Scientist: A tyrosine in a loop of this Streptomyces NUDIX hydrolase meets two helices of a 72-residue minibinder. How is the interface arranged around it?

The target is MTASSASDFAAYIASLPRILAGAAVLFRDVEGRVLLVEPNYRDGWALPGGTVESDQDETPRQGARRETLEEIGLDRPLGRLLAVDWSVGPGRPPLVAYLYDGGTLDEDDLKAIRLQEEELLSWRLVPREEITGHLLGSLGRRVLAALDALADGSGPVELENGRPVG

The starting binder is MDRQEEIVIRALERQFGRKLSDEERELARKLFREAGLDEETEHMVFKAFVRQAKEEIKKWRRENGEDDDDDR

Modelled complex:
């Protein structure tokens, strides 16, 4: 029986805990309302975004841009990272969420939105004061923290379940 | 949780472009219950679940001889 040290190391790496990476984009209109999408796979609203395909060497920024193109049909460079959120809880897969500045969508941009109809029902522009009525829990807090970071030129904000740390 | 199960079934039907059979619906419910998703789970994990559930249903159909050539 013979095992290479490369094979033993690969097995060790495969045995280490893993975390999902998620990436999403904070788009606003000229009035500062946030673009939300309505998924067909659960109740509630979400940001454009998805899991990072790290097994294909994708970075969170690349994943956020890919998901934007897939979900709303827009392909545009993203701005700075606004928030990183360590999303954990009993019994659920841990996920680190990256939230990027999508900038401002003008009227022509909004007219160009083409939803991915297999997974999305609709989209909506939501003012800041209505965010917690649309986005529950950590996601709502994450968006509010990111809007604060935009407004004061700070960030990225480090979050745990949508709450600032550090 | 009956509401979220129904949402998942409808999402799968949209993915397949057809209604699910009674057997396919029961498989989808079993998969959803086993996944342990809750209200605090990130939406993108739900998205990943639906995609995986679609693949499991396709595998089940092949193994039970119910698949047709267009679904392979």
């Amino acid at each position: 029986m013979t095992a290479s040290s490369a094979s033993d190391f690969a097995a060790y790496i495969a045995s280490l805990p893993r975390i999902l990476a998620g990436a999403a984009v904070l788009f606003r209109d000229v009035e500062g309302r946030v673009l939300l999408v309505e998924p067909n796979y659960r109740d509630g609203w979400a940001l454009p975004g998805g899991t990072v395909e790290s097994d294909q060497d994708e970075t969170p920024r690349q994943g956020a841009r890919r998901e934007t193109l897939e979900e709303i049909g827009l392909d545009r460079p993203l701005g700075r990272l606004l928030a990183v959120d360590w999303s954990v809880g009993p019994g659920r897969p841990p996920l680190v969420a990256y939230l990027y500045d999508g900038g401002t969508l003008d009227e022509d941009d909004l007219k160009a939105i083409r939803l991915q109809e297999e997974e999305l029902l609709s989209w909506r522009l939501v003012p800041r004061e209505e965010i917690t009525g649309h986005l529950l829990g950590s996601l709502g807090r994450r968006v509010l923290a990111a809007l604060d970071a935009l407004a004061d030129g700070s960030g990225p904000v480090e979050l745990e379940n949508g709450r600032p740390v550090g | 949780m009956d509401r979220q199960e129904e949402i998942v079934i409808r999402a799968l039907e949209r993915q397949f472009g057809r209604k699910l059979s009674d057997e396919e619906r029961e498989l989808a419910r079993k998969l959803f219950r086993e996944a342990g998703l809750d209200e605090e789970t990130e939406h993108m994990v739900f998205k990943a679940f639906v995609r995986q559930a679609k693949e499991e249903i396709k595998k089940w159909r092949r193994e039970n001889g119910e698949d047709d050539d267009d679904d392979r």

Colleague: All structures and effects here come from comparing computed models, not from measurements. The binder's first and third helices flank target Tyr41 and Arg42, while the loop before its third helix reaches target Ser87, Arg92 and Arg142.

Scientist: Relative to the starting design, would G36M/E39D raise or lower binding?

Colleague: Lower it sharply, the predictions say. Binder Gly36 grazes target Gly91, and binder Glu39 hydrogen-bonds through its backbone to target Arg42. The variant cannot be placed reliably. The loop may need glycine's flexibility, but either mutation could be responsible.

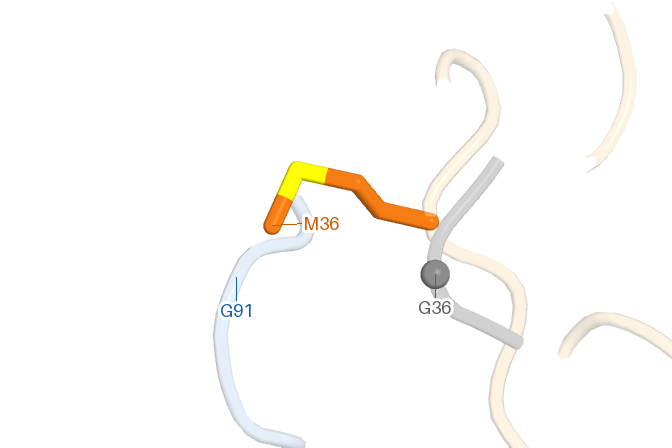
G36M near target Gly91, with the old side chain gray, the new one orange and target residues blue. These views use one predicted model apiece and draw its polar contacts as dashes; the text counts only contacts that most of the models share.

Scientist: Is I7H/M44T an improvement or a regression?

Colleague: A predicted regression. Binder His7 keeps isoleucine's contacts and adds hydrogen bonds to target Asn40 and Asp43. But binder Met44 lies against target Gly22, Gly50, Thr51 and Leu95, and threonine no longer reaches the glycines, perhaps leaving that surface underfilled. Binder Gln4 also loses its hydrogen bond to target Tyr41.

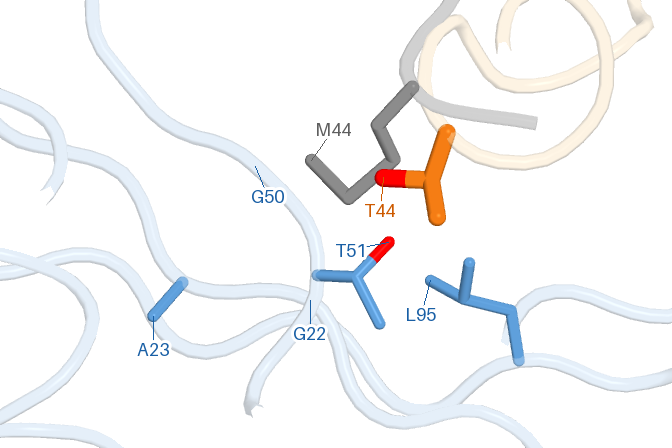
M44T among target Gly22, Ala23, Gly50, Thr51 and Leu95.

Scientist: Would R14H/M44F make binding worse or better?

Colleague: Neither, as modelled. Binder His14 touches target Glu118, as arginine does, and adds a hydrogen bond to the target's Glu117 backbone. Binder Phe44 trades target Thr51 for Ala23 and Gly49, suggesting room for another large hydrophobic side chain. The starting design remains the current lead.

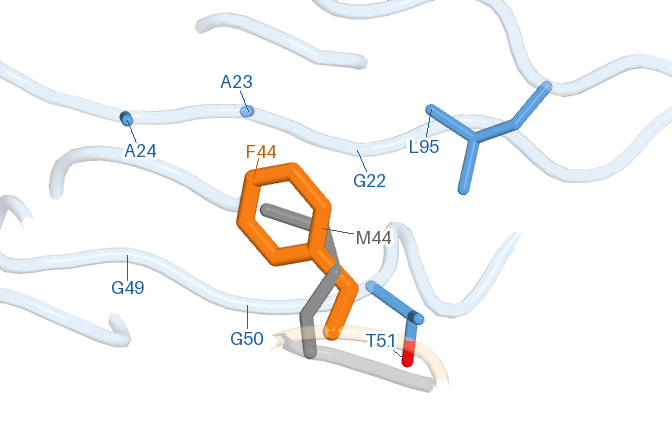
M44F among target Gly22, Ala23, Gly49, Gly50, Thr51 and Leu95.

Scientist: Is R14H/F46Q beneficial, detrimental or neutral?

Colleague: Neutral, by prediction. Binder His14 repeats those contacts. In the third helix, Gln46 rests against target Tyr41 and Arg42 like phenylalanine and hydrogen-bonds to the tyrosine's backbone. Binder Gln4 loses its bond to that backbone, so gain and loss may cancel.

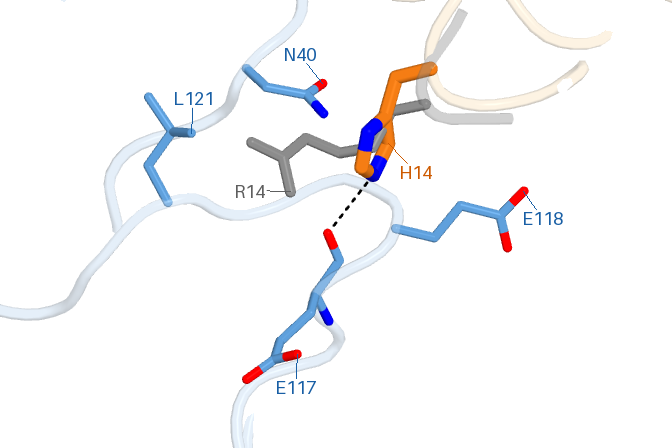
R14H near target Asn40, Glu117 and Glu118.

Scientist: Which way does Q15M/H43D shift affinity?

Colleague: Predicted affinity rises, making this the current lead. Binder Met15 settles against target Glu118, which glutamine only brushes, although binder Arg14 stops leaning there. Binder Asp43 keeps histidine's contact with target Ala46 and exchanges target Arg42 for a hydrogen bond to Tyr41, which binder Val50 now touches too. A closer fit around the tyrosine may help, but neither mutation is isolated.

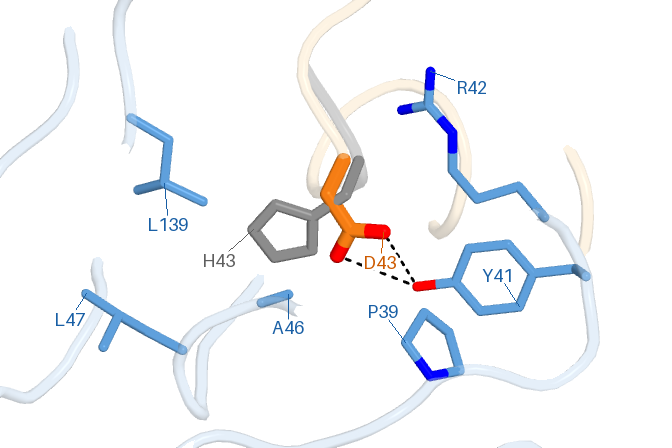
H43D near target Tyr41, Arg42 and Ala46.

Scientist: Should R3S/E42L go into affinity maturation?

Colleague: No; it is predicted to undermine binding badly, with no dependable placement. In the current lead, binder Arg3 pairs with target Asp43, while binder Glu42 hydrogen-bonds to target Ser87 and pairs with Arg142. Neither replacement carries the charge for those salt bridges.

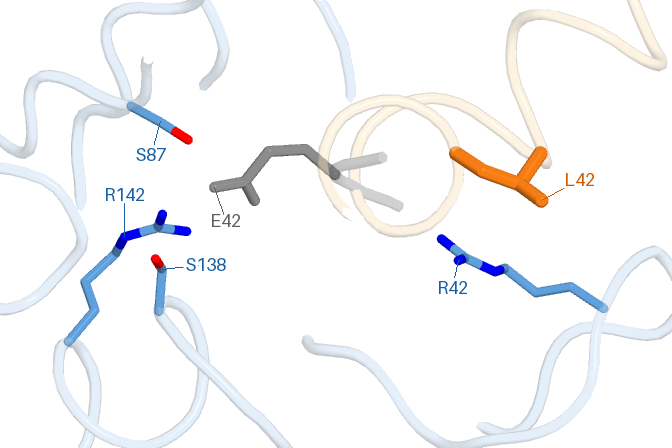
E42L, overlaid on the earlier design's pose, near target Ser87 and Arg142.

Scientist: Would Q4Y/V45M raise or lower binding against the current lead?

Colleague: Lower it greatly, in the models. Binder Gln4 hydrogen-bonds to target Tyr41's backbone and touches Arg42; tyrosine instead meets target Asp43. In the third helix, Met45 adds target Leu20 to valine's contact with Pro93. The lost hydrogen bond may matter, though the contacts hardly explain so large a drop.

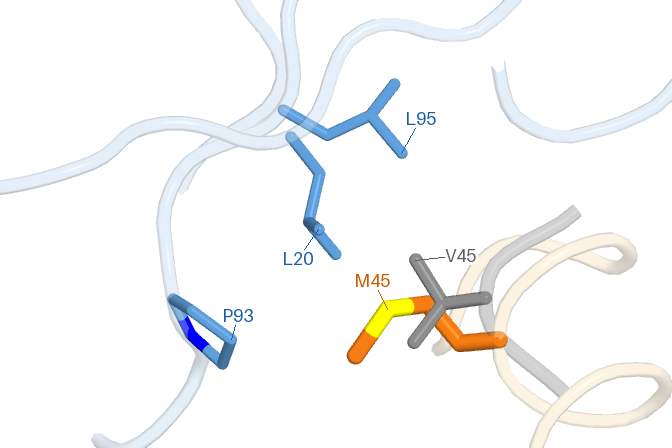
V45M near target Leu20, Pro93 and Leu95.

Scientist: Does E42H/V45S improve on the current lead or regress?

Colleague: It regresses severely in predicted binding. Binder His42 hydrogen-bonds to target Arg142 but loses glutamate's salt bridge and its hold on target Ser87. Binder Ser45 gives up valine's contact with target Pro93. Histidine, usually uncharged, is probably a poor substitute beside arginine, though serine may share the blame.

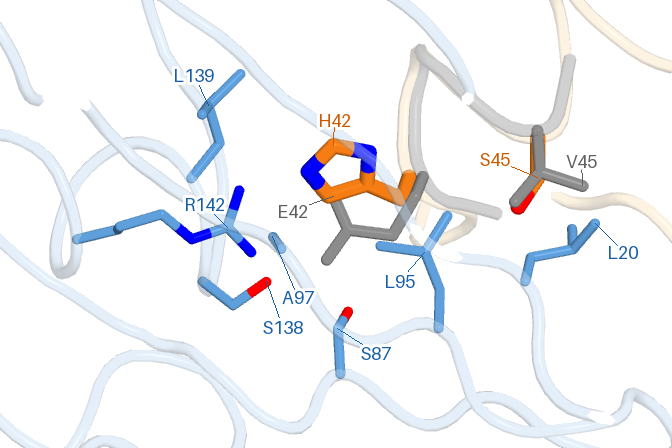
E42H/V45S near target Leu20, Ser87, Leu95 and Arg142.

Scientist: Would binding be better or worse with F46L/R51W?

Colleague: Neither is expected. Binder Leu46 preserves the contacts with target Tyr41 and Arg42. Binder Arg51 forms salt bridges with target Glu67 and Glu119 but sits near the target's positive Arg66. Tryptophan instead touches target Glu118 and hydrogen-bonds to Glu119. New contacts and reduced repulsion may offset the lost bridges.

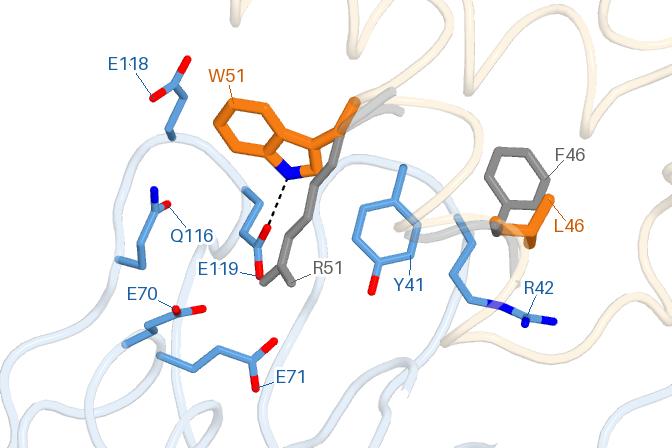
F46L/R51W near target Tyr41, Arg42, Glu118 and Glu119.

Scientist: Which label suits A11I/F46V: beneficial, detrimental or neutral?

Colleague: Strongly detrimental, as computed. Binder Ile11 touches target Asn40 and Tyr41, just as alanine does, while binder Val46 keeps target Tyr41 but loses Arg42. Valine may lack the reach of phenylalanine, leucine and glutamine, or isoleucine may crowd the target loop.

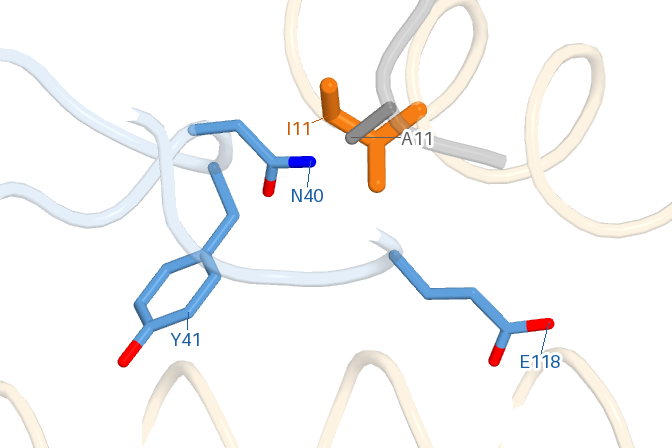
A11I near target Asn40, Tyr41 and Glu118.

Scientist: In which direction does M15H/E42L move affinity?

Colleague: Steeply downward, by prediction, and no trustworthy complex emerges. This round replaces binder Met15, which lies against target Glu118, and removes the carboxylate facing target Ser87 and Arg142. Each variant replacing binder Glu42 has fared much worse, which implicates it, although another mutation always accompanies the change.

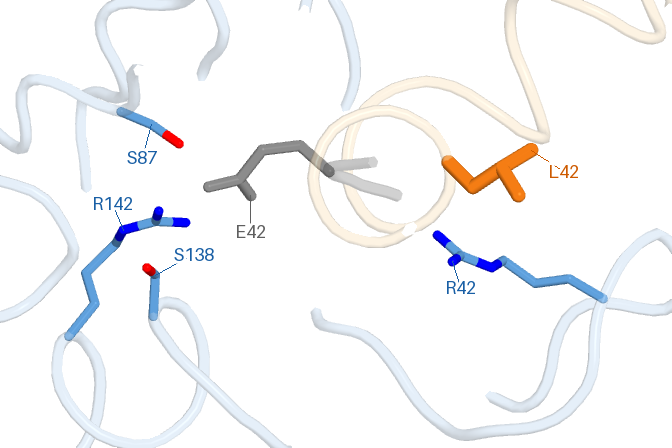
E42L, superimposed on the earlier design's pose, beside target Ser87, Ser138 and Arg142.

Scientist: Does E39Q/V50I belong in affinity maturation?

Colleague: It is optional; modelled binding is about unchanged, and the current lead stays. Binder Gln39 retains the hydrogen bond to target Arg42, presumably because it uses the binder's backbone. Binder Ile50 sits against target Tyr41 as valine does.

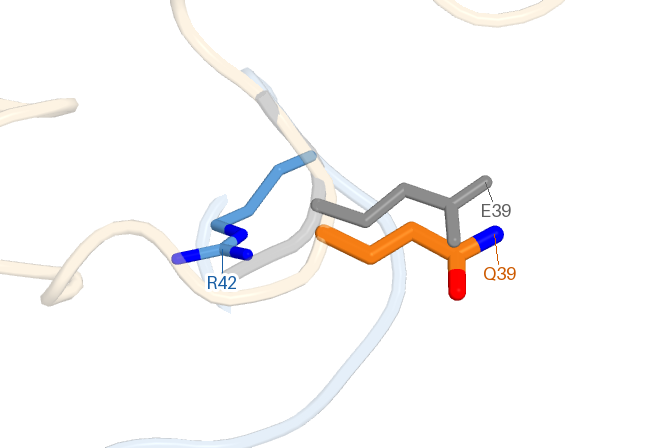
E39Q beside target Arg42.

Scientist: Would you expect R14N/V50R to raise or lower binding?

Colleague: Lower it substantially, going by the predictions. Binder Asn14 loses the hydrogen bond that the current lead's arginine makes to target Glu117's backbone. Binder Arg50 leaves target Tyr41 for a salt bridge with Glu119, while binder Arg51 loses its own bridge there and the whole binder shifts. The adjacent arginines may be competing for one partner.

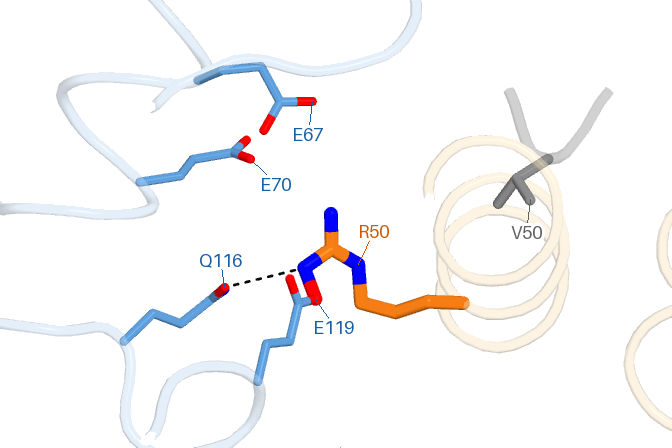
V50R near target Glu67, Glu70 and Glu119, with the old binder overlaid on the new pose.

Scientist: Is M15N/D43A a step forward or back?

Colleague: A step back in predicted binding. Binder Asn15 only skims target Glu118, and binder Ala43 cannot keep aspartate's hydrogen bond to target Tyr41. Binder Val50 also loses that tyrosine, and binder Glu42 loses target Ser87, so the smaller side chains may loosen their surroundings too.

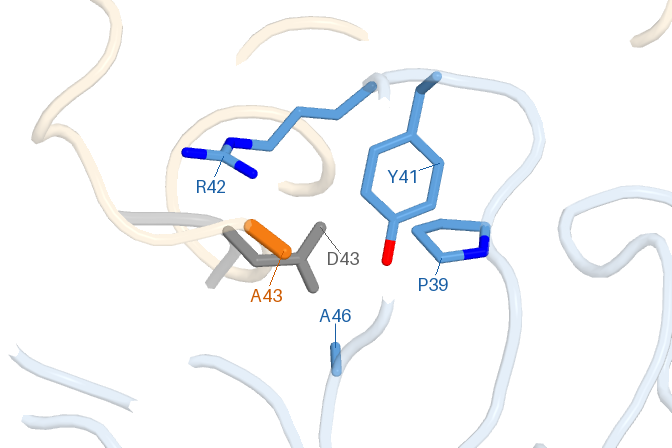
Binder mutation D43A near target Tyr41, Arg42 and Ala46.

Scientist: Would I7V/M44F make this a worse binder or a better one?

Colleague: Neither, the models suggest. Binder Val7 maintains isoleucine's contacts with target Tyr41 and Arg42. Binder Phe44 again loses target Thr51 while spreading onto Ala23, Ala24 and Gly49. Those small strand residues seem to accommodate the ring without any clear benefit.

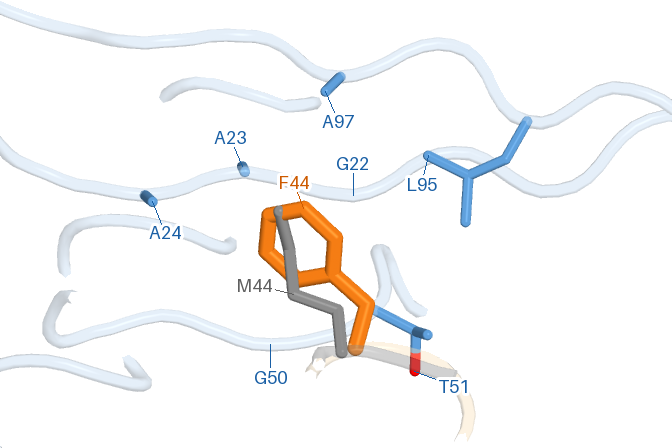
M44F among target Gly22, Ala23, Ala24, Gly50, Thr51 and Leu95.

Scientist: Would you call R14H/T41D beneficial, detrimental or neutral?

Colleague: Beneficial, as predicted, and it joins Q15M/H43D in the current lead. Binder Asp41 keeps threonine's backbone hydrogen bond to target Arg42 and adds a salt bridge with target Arg92. Binder His14 retains the bond to target Glu117 and adds contact with Glu118. Earlier pairs containing R14H are neutral, which hints at the salt bridge, but no round isolates it.

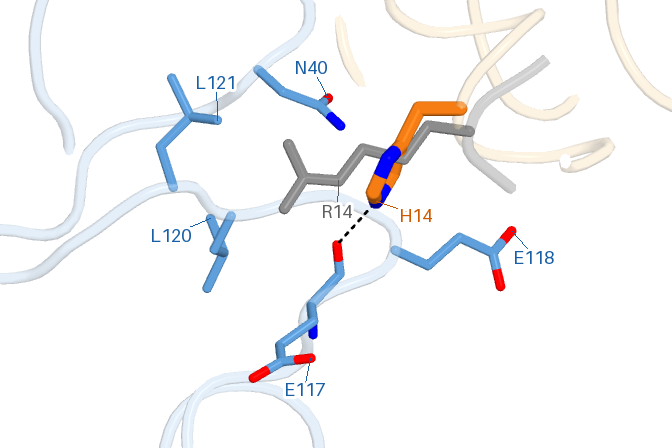
R14H beside target Asn40, Glu117 and Glu118.

Scientist: Where does A28V/F46D take affinity?

Colleague: Far downward, by prediction, leaving the binding arrangement uncertain. Binder Ala28, in the second helix, has no consistent target contact, whereas binder Phe46 covers target Tyr41 and Arg42. A short, charged aspartate may cover them poorly, though valine could also disturb the binder's fold.

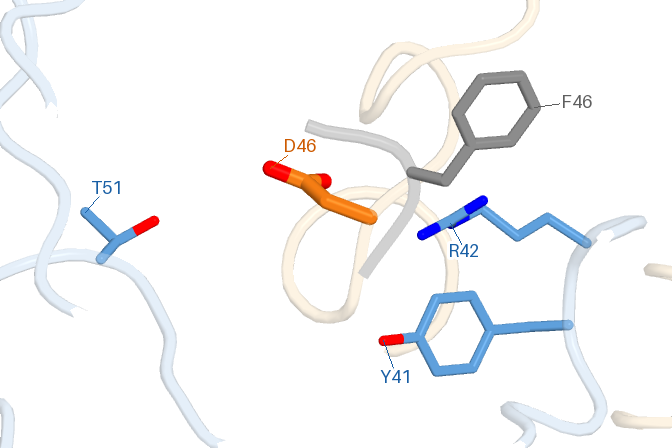
F46D near target Tyr41, Arg42 and Thr51.

Scientist: Should V8A/K47I be carried into affinity maturation?

Colleague: No; computed binding weakens. Binder Ala8 loses valine's faint contact with target Tyr41. Binder Ile47 still touches that tyrosine but forfeits lysine's salt bridges to target Glu67 and Glu71 and its hydrogen bond to the target's Gly49 backbone. Losing the positive charge beside this acidic helix seems the likelier cause.

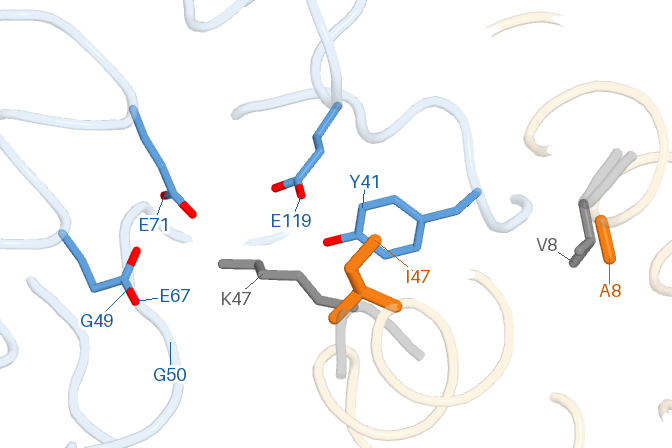
V8A/K47I near target Tyr41, Gly49, Glu67 and Glu71.

Scientist: Which design comes out best overall?

Colleague: The one carrying R14H/Q15M/T41D/H43D. It is predicted to bind far better than the start, with a confidently modelled interface.

Its sequence is MDRQEEIVIRALEHMFGRKLSDEERELARKLFREAGLDEEDEDMVFKAFVRQAKEEIKKWRRENGEDDDDDR

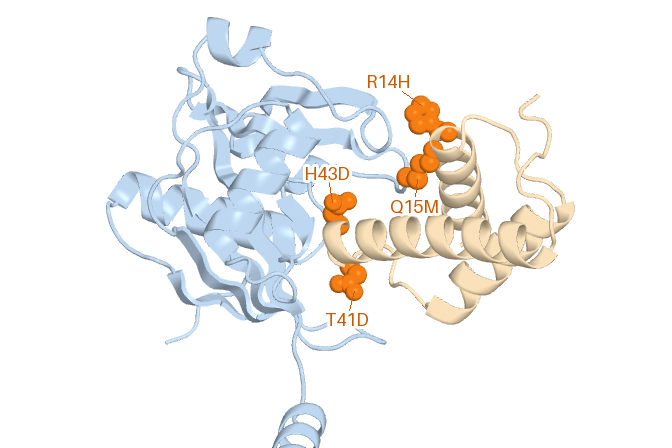
The final complex, with the target pale blue, the binder pale orange and side chains that differ from the start as orange spheres.

Scientist: So what does this target want from a binder?

Colleague: The predictions favor enclosing target Tyr41 and Arg42, with hydrogen bonds from binder Gln4 and Asp43 and nonpolar contacts from binder Ile7, Ala11, Phe46 and Val50. Binder position 46 seems to need reach: leucine and glutamine are tolerated, while variants with valine or aspartate fare badly. Binder position 44 suits a large hydrophobic side chain, methionine or phenylalanine, against the target's strands.

Around that center, they favor matched charges: binder Asp41 with target Arg92, binder Glu42 with target Arg142, and binder Lys47 with target Glu67 and Glu71. Binder His14 and Met15 cover the target's Glu118 loop.

Because the mutations come in pairs, each preference is an inference. Within that limit, the models argue against removing the charge of binder Glu42 or Lys47, shrinking binder Asp43 or Met44, or putting arginine at binder position 50, where valine or isoleucine stays against the target's tyrosine.